# Editing a nanobody against ribosomal RNA small subunit methyltransferase E

The target is ribosomal RNA small subunit methyltransferase E from Gammaproteobacteria.

Target sequence: MRTIRTYVDLPLSAGAELDLPAAAAEHLVRVLRLAVGNPVTLFNGDGHDYAATLLSVGRGATHVRITAMQVNAAESPFALTLAQGLARGDKMDLVVQKATELGVTRVVPLVTERSEVRLDAARAAKRHEHWRAIAVSACEQCGRARVPEILPATPLAAWLTALPDDGALRLALLPTATCSLRQLPAPAAGALVVIGPEGGLGAQDIAALVDAGFTGLNLGPRILRTETAGLAALAALQAMHGDF

Starting nanobody, numbered sequentially along the chain: QVQLQESGGGLVQAGGSLRLSCAASGHTSSINAVGWFRQAPGKEREFVGAIYLFWGITSYADSVKDRFTISRDNAKNTVYLEMNNLKPEDTAVYYCAAAGFGTRSYTRAEKYSYWGQGTQVTVSS

In silico complex, binder last:
Amino acid sequence: MRTIRTYVDLPLSAGAELDLPAAAAEHLVRVLRLAVGNPVTLFNGDGHDYAATLLSVGRGATHVRITAMQVNAAESPFALTLAQGLARGDKMDLVVQKATELGVTRVVPLVTERSEVRLDAARAAKRHEHWRAIAVSACEQCGRARVPEILPATPLAAWLTALPDDGALRLALLPTATCSLRQLPAPAAGALVVIGPEGGLGAQDIAALVDAGFTGLNLGPRILRTETAGLAALAALQAMHGDF
Amino acid sequence: QVQLQESGGGLVQAGGSLRLSCAASGHTSSINAVGWFRQAPGKEREFVGAIYLFWGITSYADSVKDRFTISRDNAKNTVYLEMNNLKPEDTAVYYCAAAGFGTRSYTRAEKYSYWGQGTQVTVSS
Repeated sequence: MRTIRTYVDLPLSAGAELDLPAAAAEHLVRVLRLAVGNPVTLFNGDGHDYAATLLSVGRGATHVRITAMQVNAAESPFALTLAQGLARGDKMDLVVQKATELGVTRVVPLVTERSEVRLDAARAAKRHEHWRAIAVSACEQCGRARVPEILPATPLAAWLTALPDDGALRLALLPTATCSLRQLPAPAAGALVVIGPEGGLGAQDIAALVDAGFTGLNLGPRILRTETAGLAALAALQAMHGDF
Repeated sequence: QVQLQESGGGLVQAGGSLRLSCAASGHTSSINAVGWFRQAPGKEREFVGAIYLFWGITSYADSVKDRFTISRDNAKNTVYLEMNNLKPEDTAVYYCAAAGFGTRSYTRAEKYSYWGQGTQVTVSS
């Protein structure tokens, strides 16, 4: 049985004591029923695990002592960006959760030519907060100590214009593409993978991606659903260049 | 290093057809796109069209759209430029060029890393 992992948005150091934020305290004590003396692992996104012990559980405060700090080994050395065309319903939740488990560095929700999801600014901000919370929860479950960056939903053209020239391999998944992963050059700095929404990438999307230096990529003979395609690409890239 | 060699140029009457070849050798697995460019006397080199090898698509300059077709023979590592309904203004030295992965703005000659020596196409009236 693994020690419980809990994210806290606070500075952490070995030897320190702190009161847990109310939401974390409620979850650990009331939902998970941890008691005084029980171990918990804290992380704040800095890449370290902080072993801690509950010192007191009580009204208004759950107090812990941090007994040790360790470098967390769960981060992949290969930088992966998943740029996902906005999917309908709760599919984006699955994508963020599972991409986090697969070691993704960054998730970019994309508004593409064929996106059926439309978000005004208020809904976009709420979805961004929601997806970040999913990534944090996934880190608590899968053992990561760095939370992948979740960007606000962004139009494809705007995202492409802002991309740095950093040597990352630029890929877009298409059923009609002729390149397999084995044909790609060794990447200098990681990879970016673009996945269309349920309707796929449109002609204008493809033209923009070509002009931005992306290569069309095929992941075999079967049609993958949008929520599956990106996860499969992440797993394959982790096996080829990362920590799988 | 990639080496490119054009062939198939020559003299043809207006309305005629000609096929150019661009044979690639060396480290050809590094090539993501092949472009065709042309340069008439006294003019700057201009984009004609490109094939994006892994996307399976082509693009063309407006001046040659619907008259020129780019295709590829993977077994021979050769890209072709099929030119139909040729006009005197198509007279130029034609170059093929190759760009690697990550190359952007494929209509711009300076984005291509490898170039052939060129082949002359002359269209008589």

Every structure and binding effect here is a computed best guess, and none has been measured.

## T103V, S105T and Y106W

In the binder's CDR3, T103 grazes target V210 and G213, S105 hydrogen-bonds backbone to backbone with target D211, and Y106 rests on V210. Do T103V, S105T and Y106W make the binder stickier?

No, it is predicted to be far less sticky, with no reliable placement on the target. Bulkier side chains may crowd the helix carrying V210 and D211.

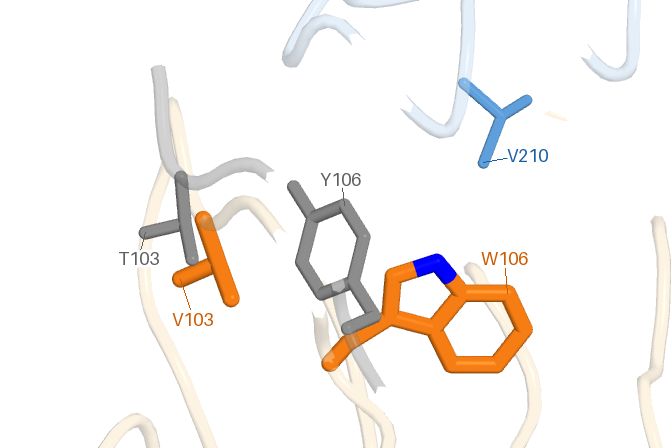
Y106W and T103V near target V210, with old side chains gray, new ones orange and target residues blue. Each close-up shows one of several predicted models, with close polar atoms joined by dashes; the text counts only contacts that most of the models share.

## T103Y and R104S

Binder T103 has only glancing contacts, while R104 lies against target A212, near the like-charged R170. Should T103Y and R104S go into affinity maturation?

No, they seem to undermine predicted binding badly. The binding geometry becomes uncertain, so removing a possible charge repulsion is not enough here.

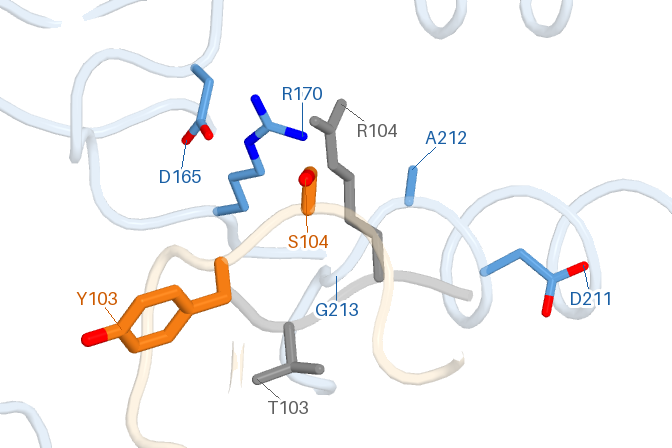
R104S and T103Y beside target R170, D211 and A212.

## F54K and F101M

Binder F54, in CDR2, pairs its backbone with target T178 and lies on C179 and T215. Binder F101 covers target P185 and T215. Are F54K and F101M a help, a hindrance or neither?

A large predicted hindrance, leaving no dependable complex. Flexible chains may replace these flat rings poorly.

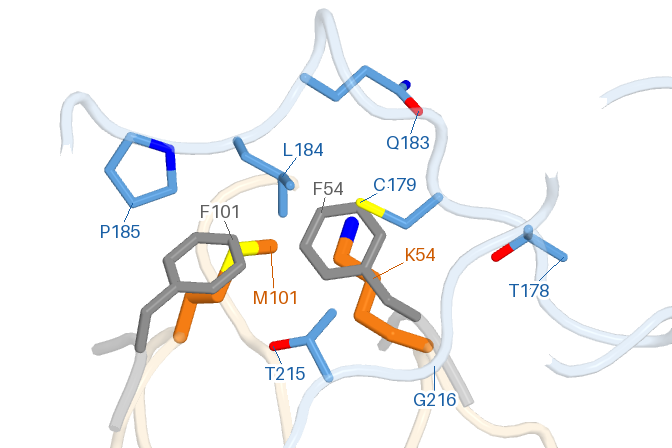
F54K and F101M near target C179, P185 and T215.

## F101H and G102Y

Next to binder F101 and its contacts with target P185 and T215, G102 just reaches target G213. Do F101H and G102Y add stickiness?

No, predicted binding falls steeply, and the binder finds no clear position. The loop may need glycine's small size or backbone freedom.

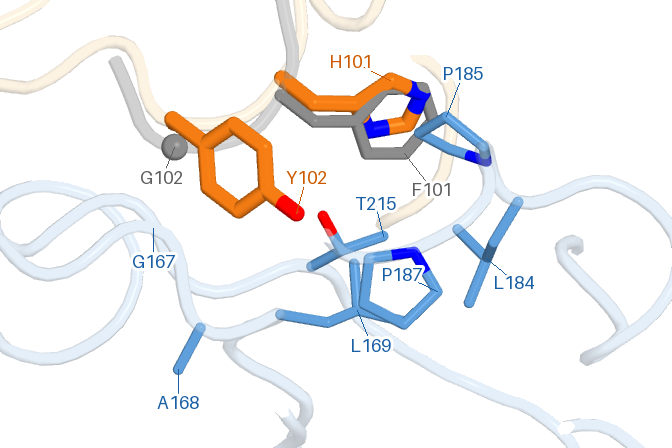
F101H and G102Y near target L169, P185 and T215.

## N32G and R104E

Binder N32, in CDR1, brushes target T215, and R104 sits near target R170. Do N32G and R104E belong in a maturation round?

No, they look very damaging to predicted binding, and no trustworthy arrangement emerges. Glutamate could attract R170 but might be repelled by target D165 and D211, and losing asparagine may also matter.

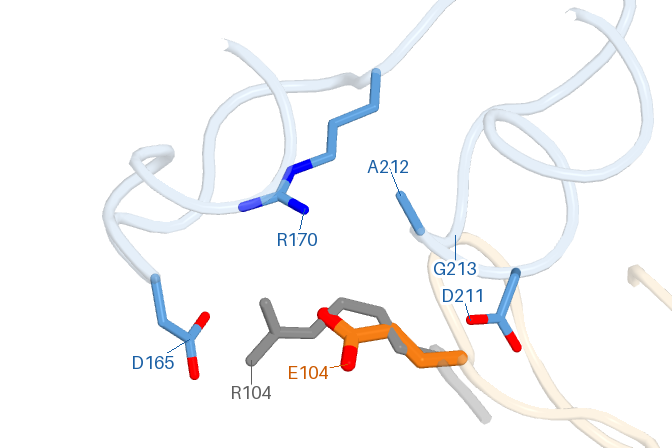
R104E among target D165, R170 and D211.

## Y52L and W55Y

Binder Y52 leans on target V210. Binder W55 fills a largely hydrophobic patch of target A172, L174, I206, L209, V210 and F214 through G216, and hydrogen-bonds to the F214 backbone. What is the verdict on Y52L and W55Y?

A major predicted hindrance, with the docking left unresolved. Burying tyrosine's hydroxyl may be costly, though Y52L could equally be responsible.

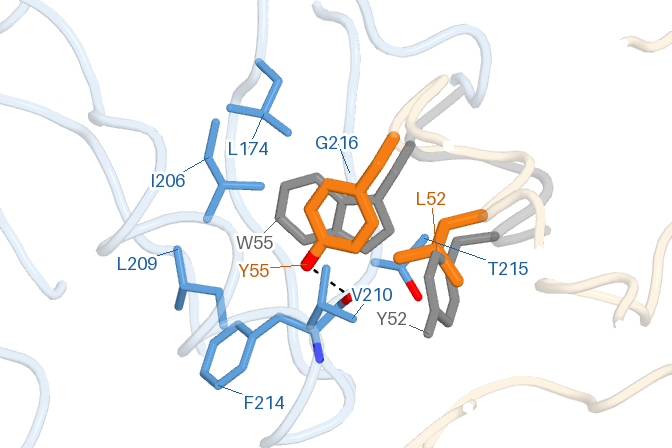
W55Y and Y52L by target L174, I206, V210 and F214.

## F54I and Y106F

Binder F54 lies on target C179 and T215, and Y106 on target V210. Is the binder stickier with F54I and Y106F?

No, much less so in the prediction, which offers no credible binding mode. Isoleucine's branching may disturb the backbone pairing with target T178.

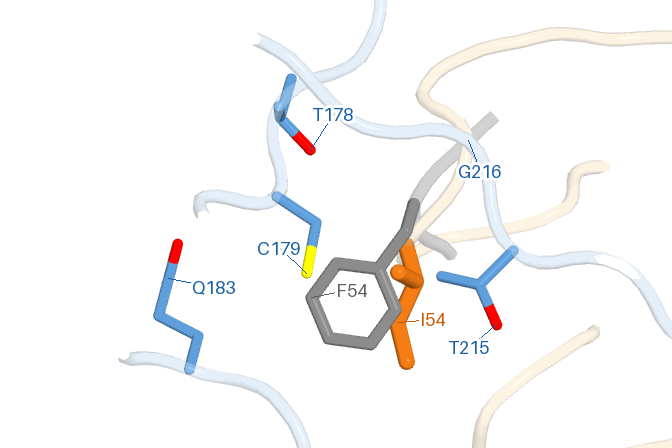
F54I near target T178, C179 and T215.

## G102L, R104H and S105L

Binder G102, R104 and S105 run along target G213, A212 and D211, respectively. Should G102L, R104H and S105L be taken into maturation?

No, they appear to weaken predicted binding severely. The placement is again unreliable, perhaps because leucines obstruct a close backbone approach.

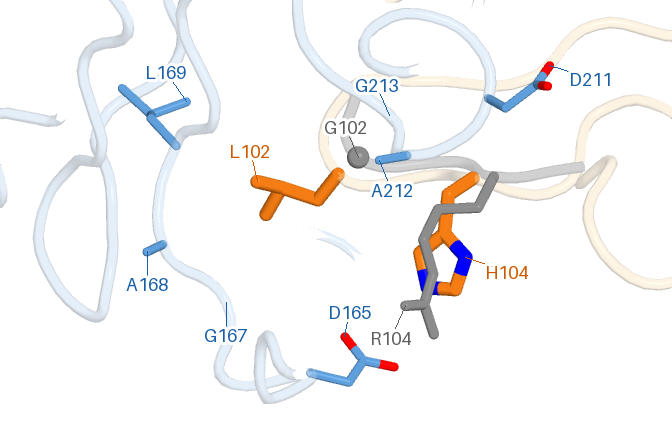
R104H and G102L near target D211, A212 and G213.

## T103I and Y106W

Binder T103 skims target V210 and G213, while Y106 presses on V210. Do T103I and Y106W help or hinder?

They hinder predicted binding, though less drastically than the earlier edits. The complex stays ill-defined, so contacts cannot explain the difference.

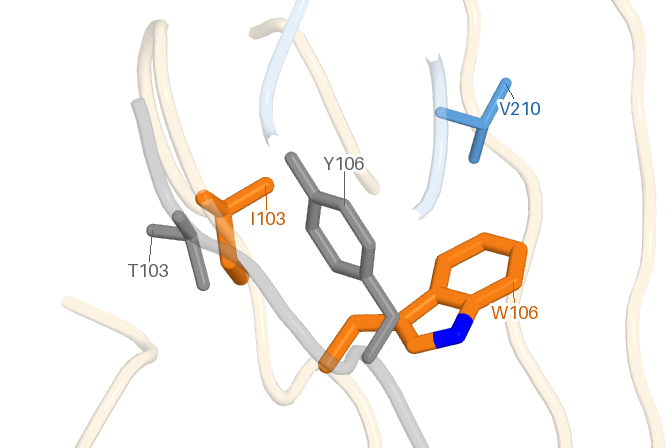
T103I and Y106W beside target V210.

## Y52F, F101Y and T103S

Binder Y52 meets target V210, F101 meets P185 and T215, and T103 lightly meets V210 and G213. Do Y52F, F101Y and T103S give a stickier binder?

No, it is predicted to be less sticky. Binder F52 keeps its contact, Y101 adds target L184, and S103 grazes only G213. These small shifts do not explain the decline. The starting design remains the parent.

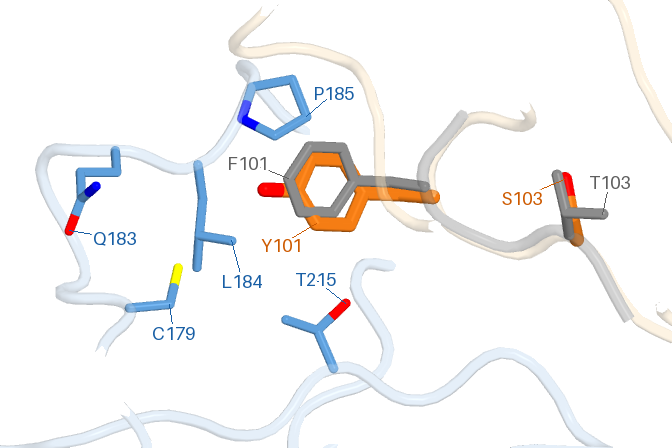
F101Y and T103S, with target L184, P185 and T215.

## L53W and W55F

Binder L53 hardly reaches target T178, while W55 occupies the hydrophobic patch. Should L53W and W55F enter the maturation round?

Yes, they seem to boost predicted binding greatly, and this design becomes the parent. Binder W53 remains peripheral. F55 gives up target L209 and the hydrogen bond to F214 but keeps the rest of the patch. Binder N32 gains a hydrogen bond to target T215, and F54 reaches target G216. A smaller, wholly nonpolar ring may let the binder settle closer, although neither edit is tested alone.

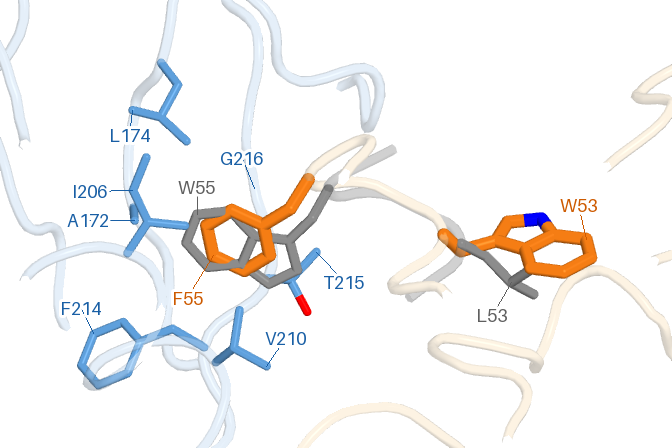
W55F and L53W, with target A172, L174, I206 and F214.

## V34M and F54Y

Binder V34 has no consistent target contact. F54 pairs with the target T178 backbone and lies against T178, C179, T215 and G216. Are V34M and F54Y a help or a hindrance?

A predicted help, and both pass into the new parent. Binder Y54 keeps those contacts and adds a hydrogen bond from its backbone to T178. M34 still makes no regular contact. Either edit might subtly adjust how the loops sit.

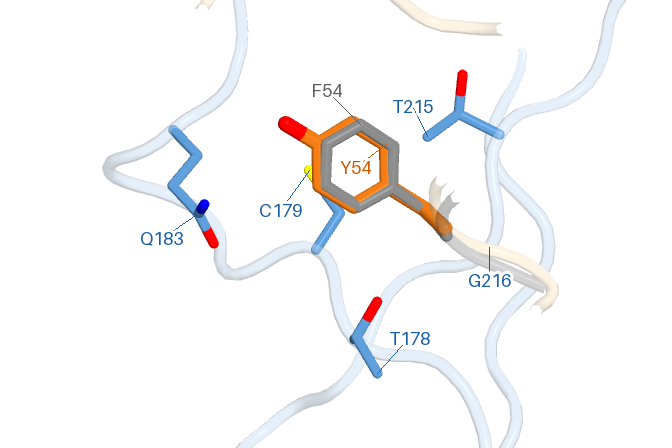
F54Y beside target T178, C179, T215 and G216.

## F55L, T103A and Y106K

Binder F55 spans the hydrophobic patch, T103 grazes target V210 and G213, and Y106 rests on V210. Do F55L, T103A and Y106K increase stickiness?

No, predicted binding drops sharply below the parent's. Binder L55 retains only target G216, A103 brushes G213, and K106 scarcely reaches V210. Binder Y54 also loses packing against target T178 and G216. Leucine probably underfills the patch.

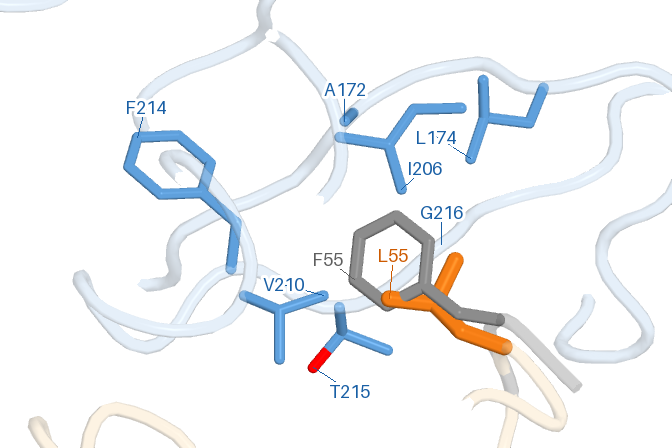
F55L by target A172, L174, I206 and F214.

## G56N and T103Q

Binder G56 makes no lasting contact, and T103 only skims target V210 and G213. Should G56N and T103Q join the maturation round?

No, they seem to undermine predicted binding heavily. Binder N56 gains no contact, and Q103 grazes only G213. Binder R104 loses a salt bridge that the parent makes with target D165, and Y106 leaves V210. Replacing glycine might also strain CDR2 next to F55.

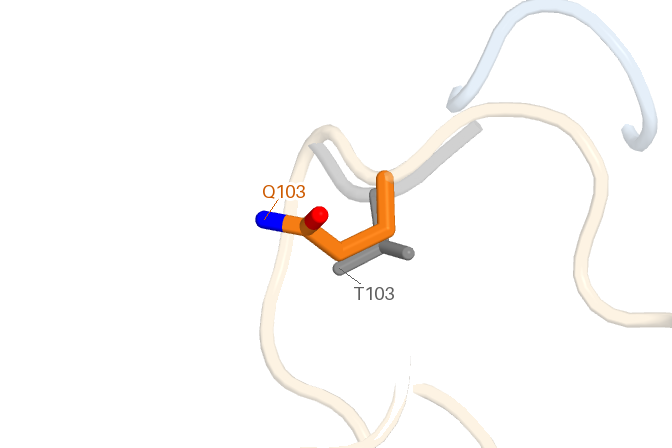
T103Q, with no target residue close enough to draw.

## F101N, T103Q and Y112R

Binder F101 covers target P185 and T215, T103 remains marginal, and Y112 has no stable contact. What is the verdict on F101N, T103Q and Y112R?

A predicted help, and all three are kept. Binder N101 lies against target L169 and R170, hydrogen-bonding to the R170 backbone and to T215. Binder N32 now packs against T215 and bonds to the backbone of target G213 and F214. Q103 just brushes G213, and R112 makes no steady contact.

A compact amide probably suits these polar groups better than the larger residues tried at 101. The D165 salt bridge and Y106 contact vanish again, so their loss need not be decisive, and suspicion for the previous step shifts toward G56N.

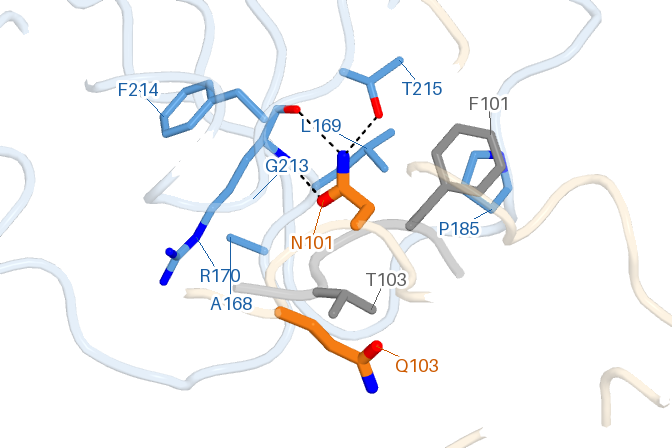
F101N and T103Q near target L169, R170 and T215.

## S29G, Y54W and G102F

Binder S29 grazes target Q183 and P185. Y54 pairs with target T178 and lies on C179, T215 and G216, while G102 now hydrogen-bonds backbone to backbone with target G213. Do S29G, Y54W and G102F make the binder stickier?

No, it is predicted to be far less sticky than the parent, with no well-defined complex. Larger side chains may disrupt both backbone pairings.

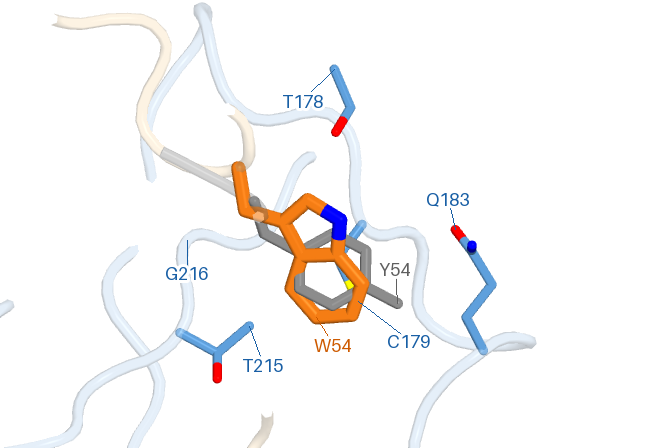
Y54W near target T178, C179 and T215.

## The resulting design and what the target favors

The best design carries V34M, L53W, F54Y, W55F, F101N, T103Q and Y112R. It has a confidently modelled interface and is predicted to bind far better than the start.

Final sequence: QVQLQESGGGLVQAGGSLRLSCAASGHTSSINAMGWFRQAPGKEREFVGAIYWYFGITSYADSVKDRFTISRDNAKNTVYLEMNNLKPEDTAVYYCAAAGNGQRSYTRAEKRSYWGQGTQVTVSS

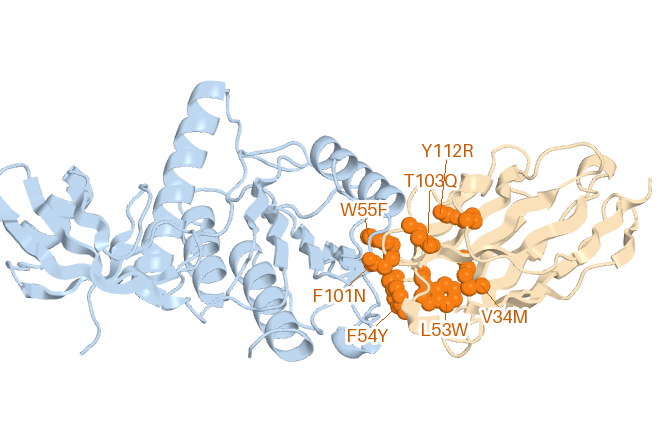
The final complex, with target pale blue, binder pale orange and side chains that differ from the start as orange spheres.

The predictions favor phenylalanine at binder position 55, filling the patch around target A172, L174, I206 and F214. Beside it, they favor tyrosine at 54, whose backbone pairs with target T178, and at 52, against target V210. Asparagines at binder 32 and 101 supply hydrogen bonds to target T215 and nearby backbone.

In CDR3, they favor keeping G102 and S105 for backbone pairing with target G213 and D211. Binder R104 also appears worth keeping despite its proximity to target R170, since it ends up bonding to the backbone of target L160 and L163.

The predictions disfavor bulk at binder 102 and 105, leucine or tyrosine at 55, lysine, isoleucine or tryptophan at 54, and replacing G56 or Y106. Every step combines edits, so these preferences for individual positions remain inferences.